# Shaping a minibinder against a RelE-family toxin

Our target was a bacterial RelE-family toxin, with this sequence: MSFEVKTTPHFEREAKILAKRYKSFKADMKDFIESLEKNPMQGDELSPGIRKIRLAIVSKGKGKSGGARVITYTICASESEGRVYLVDVYDKSDFSTVSVSILKKIISEQGIL

We began with this 68-residue minibinder: MTKEEKEKKEEFLQSIMYSLMIAAAKALGASTTPITTSELFKNDDAEDTPADIAYALLKEIYKELVKQ

Folding the sequences together gives this model.
Amino acid sequence: MSFEVKTTPHFEREAKILAKRYKSFKADMKDFIESLEKNPMQGDELSPGIRKIRLAIVSKGKGKSGGARVITYTICASESEGRVYLVDVYDKSDFSTVSVSILKKIISEQGIL
Amino acid sequence: MTKEEKEKKEEFLQSIMYSLMIAAAKALGASTTPITTSELFKNDDAEDTPADIAYALLKEIYKELVKQ
């Protein structure tokens, strides 16, 4: 499996907010991205290609369930090659969930084409 | 307010918040294209841009409105 991971403008700004809020967040995100490069098909598929993945925020101390959620969008070039975009991240303290219709709107604005 | 009504209110407010965040960032001249993960947090120590402030402000407004 050879999947390239990229960020998007919206994701970058949301990630910056969390990195200011939680001192561990940059390290947590680095570990998450390394895991995603090895296994791009993690988490729950909310819609074709759109996944929600739990991220533990170590300095928050609430485990994976009480940390953050990362939304990814996957484009496959083949069965074993493609690209995974990081399209959104949110703190479970801010939102319990985000609907698929909202996530699709976010994705459409990120310049992925 | 019922559970269903509360969930619809929150979804509506989230939709508005995300639309305003993205529109404000574009209007304020922020980048519109994906970058590599090695560039994530590259300018972490820089002062907040107007787009960063808009994101933070809109998120705080959302949190106050859902309390109502």

Let's look first at the site. The binder's first helix lay against target H10, F95, I102 and I106. A loop paired its backbone with target T7, and a short second helix reached target F11, E12 and I33. The third helix crossed the target's charged R13, E14 and K16 and ended near target D94 and F95.

All structures and effects here come from prediction rather than measurement, and real binding may differ. Each step applied mutations to the baseline, the best design up to that point.

## The first helix and the flanking contacts

We opened with M21E and I22F in the first helix. Binder M21 only grazed target H10 and E14, while I22 rested on target I106 and E109. Predicted affinity increased, and the pair entered the baseline. E21 hydrogen-bonded to target H10 and formed a salt bridge with R13. F22 kept the isoleucine's partners and also reached target H10. The matched charge, the broader ring or both may have helped.

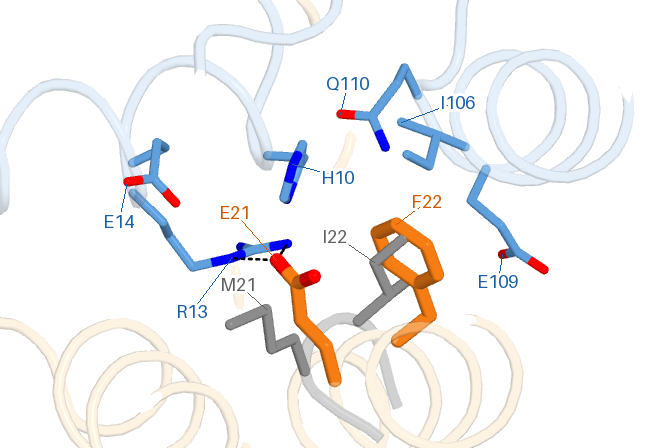
I22F and M21E, with old side chains in gray, new ones in orange, and target H10, R13, I106 and E109 among the residues in blue. Only one of the repeated predictions is pictured each time, with dashes for its possible hydrogen bonds; the text follows the consensus of the predictions, so the two can differ.

Next came A25R and K63L. Binder A25 scarcely reached target R13, and K63, in the third helix, paired with target D94 near the like-charged R21. The predicted effect was strongly negative, so the baseline stood. R25 gained target P9 and a salt bridge with E109, while L63 touched target D94 without a charge to offer. Losing that pairing may have been costly, as may placing an arginine near target R13.

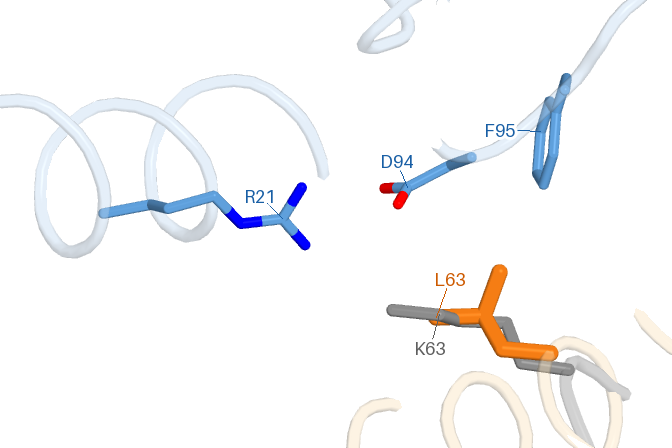
K63L beside target R21, D94 and F95.

## The loop and the neighboring helices

The following step combined I35H in the loop with E39S in the second helix. Binder I35 shared a backbone hydrogen bond with target T7 and leaned on E12, whereas E39 had no steady partner. This was expected to help, and both mutations were carried forward. The backbone pairing survived, and H35 and S39 each hydrogen-bonded to target E12. That carboxylate plausibly preferred hydrogen-bond donors to a greasy neighbor and another acid.

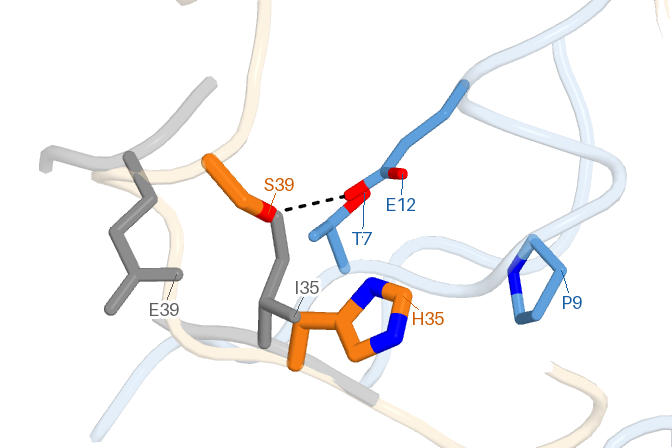
I35H and E39S with target T7, P9 and E12.

Then we had H35N and K59F. Binder H35 held target T7 and E12, and K59, in the third helix, formed salt bridges with target E14 and D94 while lying against F95. The pair was predicted to be neutral and was not kept. N35 preserved the backbone pairing, and F59 lay on target D94 and F95. Relief from repulsion by target R21 may have offset the lost salt bridges.

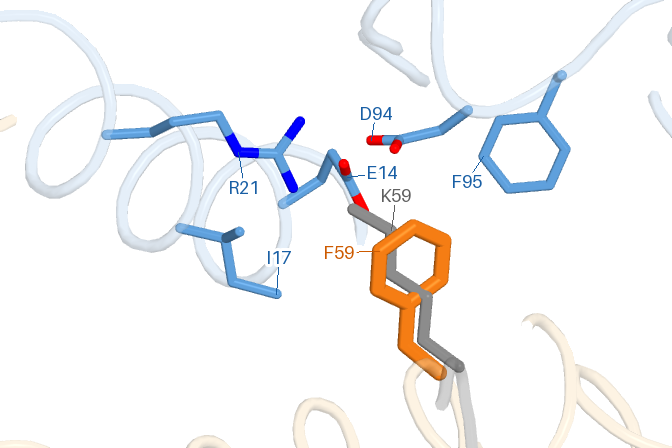
K59F among target E14, R21, D94 and F95.

Consider now E21Y and D44Q. Binder E21 engaged target H10 and R13, while D44, in the loop after the second helix, had no lasting contact. Predicted affinity was essentially unchanged, and the baseline stayed. Y21 hydrogen-bonded to both of the glutamate's partners, and Q44 found the backbone of target K16. These gains perhaps balanced the missing salt bridge and the loss of binder Y18 and F22 contacts with target H10.

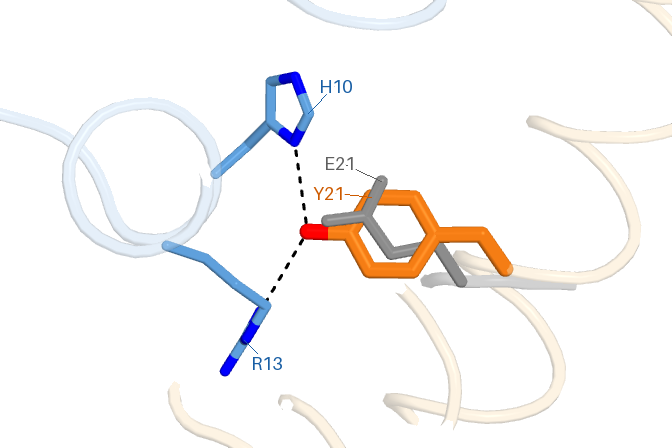
E21Y facing target H10 and R13.

## Along the target's hydrophobic patches

Q14E came with A56W. In the first helix, binder Q14 touched target F95 and I102 and hydrogen-bonded to the T97 backbone. In the third, A56 brushed target I17. The step was expected to hurt and was set aside. Binder E14 retained only target I102, and W56 found no stable partner. Glutamate cannot donate a hydrogen bond as glutamine can, a possible cause, though the bulky tryptophan may have contributed.

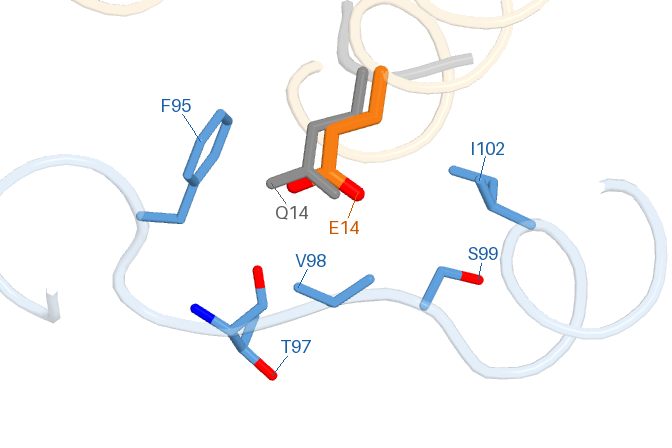
Q14E near target F95, T97 and I102.

F22I and H35I restored two starting residues. Binder F22 had spanned target H10, I106, E109 and Q110, and H35 had bonded to target T7 and E12. Predicted affinity decreased, so neither reversion stayed. I22 made only glancing contact, and I35 kept the backbone pairing but lost the hydrogen bond to target E12. This suggested that the phenylalanine, the histidine or both had been contributing.

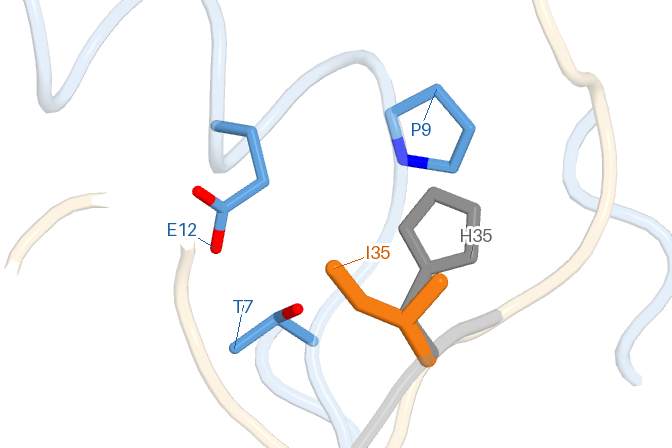
H35I alongside target T7, P9 and E12.

We moved on to Q14I and F41P. Binder Q14 still held the backbone of target T97, and F41, in the second helix, nestled among target A15, A19, F25, K26 and M29. The pair was predicted to be deleterious and was dropped. I14 covered target F95 and I102 without the hydrogen bond, while P41 merely skimmed target K26. Either loss could have mattered, and proline may also have disturbed the helix.

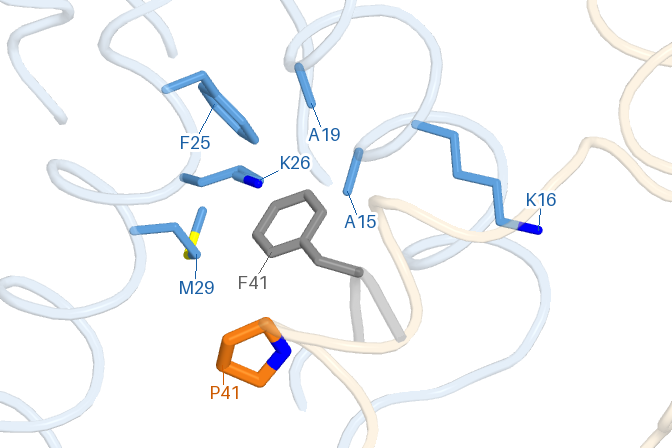
F41P with target A15, A19, F25, K26 and M29.

## Around the second helix

What about P34L with D44Y? Binder P34 sat in the loop against target K6, T8, Y85 and G111, while D44 remained unengaged. The predicted effect was severely negative, and the baseline held. The binder could no longer be placed reliably, leaving no new contacts to interpret. One possibility was that proline's rigidity had organized the loop next to the pairing with target T7.

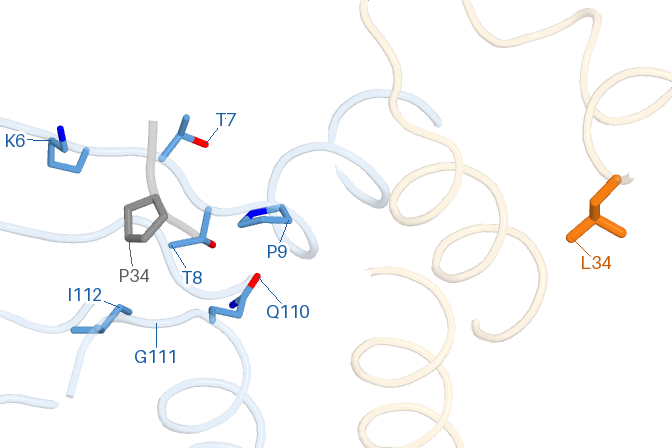
P34L, overlaid on the earlier design's pose, near target K6, T8 and G111.

Another step introduced L40S and D48I. Binder L40 pressed against target F11 and E12, and D48, just ahead of the third helix, formed a salt bridge with target K20. Predicted affinity decreased sharply, and the pair was discarded. Again, no trustworthy binding arrangement emerged. A hydrophobic contact and a charge pair had been removed together, so either might have been responsible.

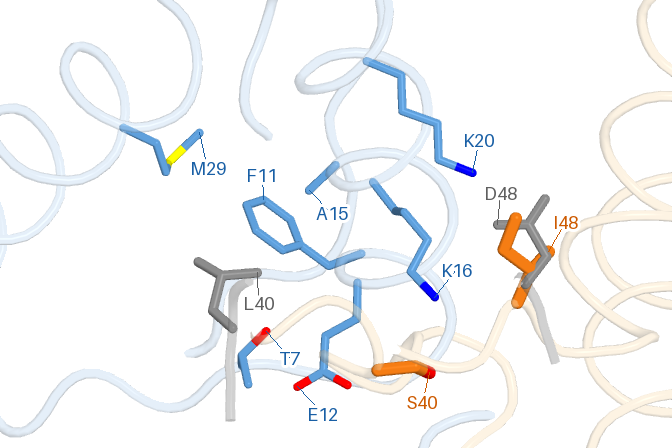
L40S and D48I, superimposed on the earlier design's pose, with target F11, E12 and K20.

Then came F41L and K59V. Binder F41 occupied the patch around target A15, F25 and M29, and K59 paired with target E14 and D94 close to R21. The step was predicted to be beneficial and became the baseline. L41 settled on different target residues, K30 and I33, and the backbone of binder K42 hydrogen-bonded to target K26. V59 touched target F95, while binder H35 lost its hydrogen bond to target E12. A better seating of the second helix, or less repulsion from target R21, may have outweighed the losses.

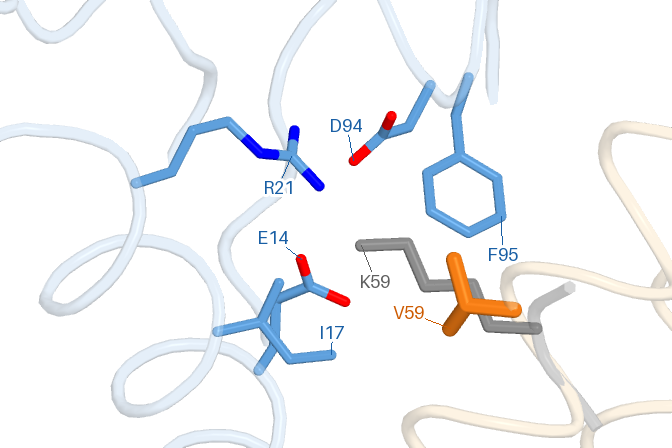
K59V amid target E14, R21, D94 and F95.

## Polar contacts across the interface

E21D and D48A altered two binder acids, the first paired with target H10 and R13 and the second with target K20. This was expected to hurt badly, and neither was retained. The predicted placement was too uncertain to read contacts from. Aspartate may have been too short at position 21, although this was also another large loss in which binder D48 had been removed.

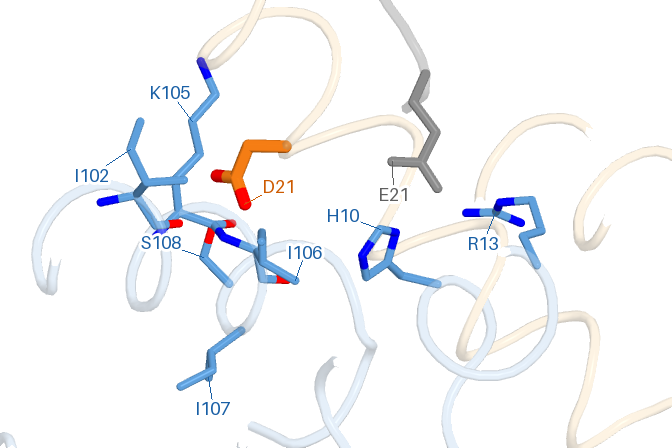
E21D, laid over the earlier design's pose, with target H10, R13 and I106.

S15W and D52W followed. Binder S15 hydrogen-bonded to target K105, and D52, in the third helix, formed a salt bridge with target K16. The pair was predicted to be highly deleterious, leaving the baseline in place. W15 lay on target I102 and K105, and W52 on target R13. Added bulk was apparently a poor exchange for polar partners to these lysines.

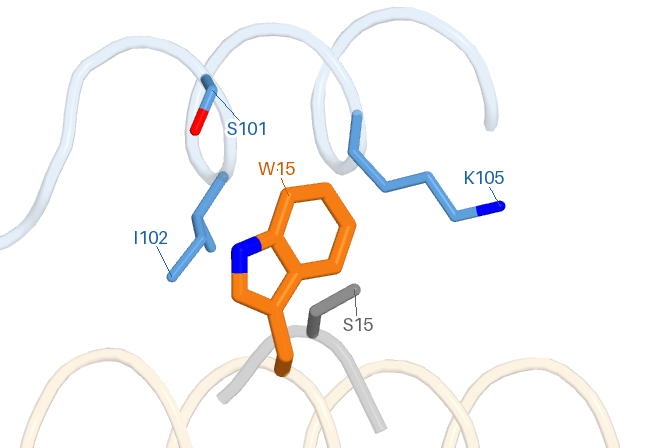
S15W next to target S101, I102 and K105.

E21Y returned, now with H35M. Binder E21 held target H10 and R13, while H35 lay along target T7 and E12. The predicted effect was negative, and the pair was left behind. Y21 again traded the salt bridge for hydrogen bonding, and binder Y18 and F22 again lost target H10. M35 added contact with target P9. The contrast with the earlier neutral result could reflect the methionine, the absence of Q44 or the changed baseline.

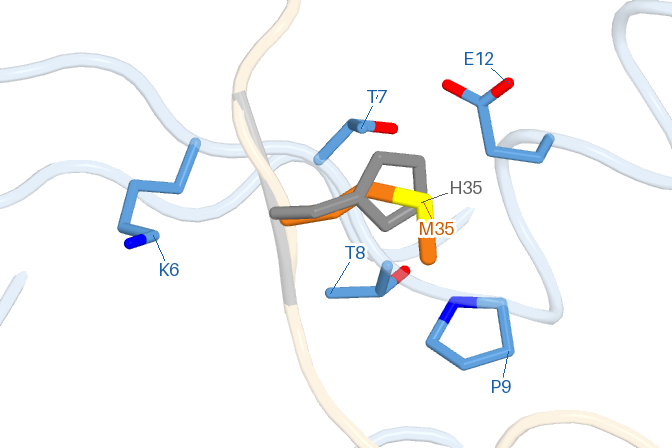
H35M against target T7, P9 and E12.

Now take E11T with H35N. Binder E11, in the first helix, hydrogen-bonded to target S99 and S101 and touched I102, and H35 lay along target T7 and E12. The predicted effect was neutral, so the baseline remained. T11 kept only target I102, and N35 maintained the backbone pairing. The bonds to the serines therefore seemed dispensable, unless the asparagine compensated.

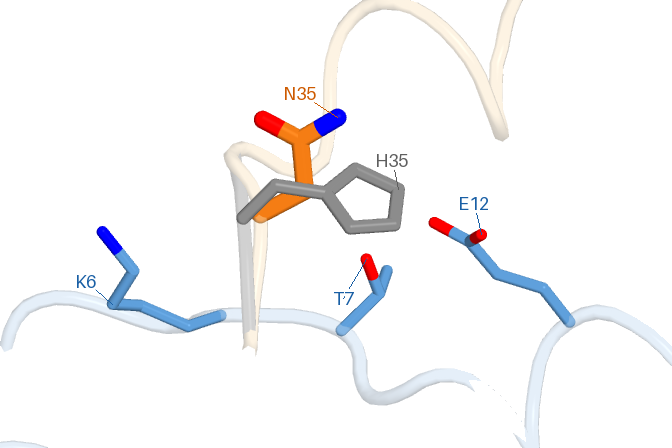
H35N by target K6, T7 and E12.

Q14Y arrived with T36H. Binder Q14 bonded to the target T97 backbone and touched I102, while loop residue T36 hardly met target K6 and T7. Predicted affinity decreased steeply, and the mutations were rejected. Y14 exchanged the T97 bond for one to target D88 and contacted F95, V98 and I102, while H36 stayed peripheral. Binder Y18 lost target I102, and F22 lost target H10 and I106, so the larger ring may have unseated the first helix.

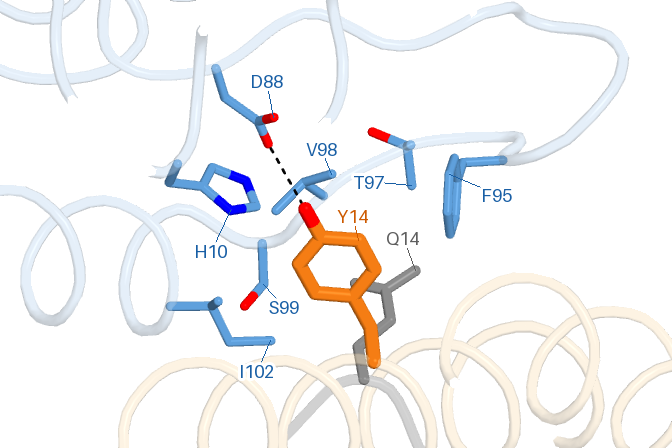
Q14Y surrounded by target D88, F95, T97, V98 and I102.

## The whole interface

The best design carried M21E, I22F, I35H, E39S, F41L and K59V, and was predicted to bind far better than the start, in a confidently modelled complex. Its sequence was: MTKEEKEKKEEFLQSIMYSLEFAAAKALGASTTPHTTSSLLKNDDAEDTPADIAYALLVEIYKELVKQ

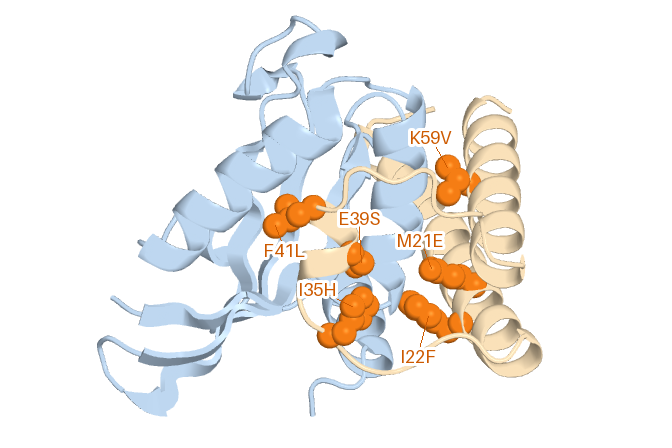
The final complex, with the target in pale blue, the binder in pale orange and side chains that differ from the start as orange spheres.

So what did this target want? Mutations came in pairs, so each single-position lesson is an inference. On the binder's first helix, the predictions favored glutamine at 14 for the target T97 backbone, glutamate at 21 for target H10 and R13, and phenylalanine at 22 over target I106. Binder M17 and Y18 supplied further packing but were never varied.

Through the binder's loop and second helix, they favored proline at 34, a polar histidine or asparagine at 35 with its backbone paired to target T7, serine at 39 for target E12, and leucines at 40 and 41. Farther along, they favored acids at 48 and 52 for target K20 and K16, valine at 59 against target F95, and lysine at 63 for target D94.

The predictions disfavored designs that removed those charges at 48, 52 or 63, replaced binder Q14, P34 or L40, shortened the acid at 21, or put proline at 41, a hydrophobic residue at 35 or tryptophan in place of a small polar contact.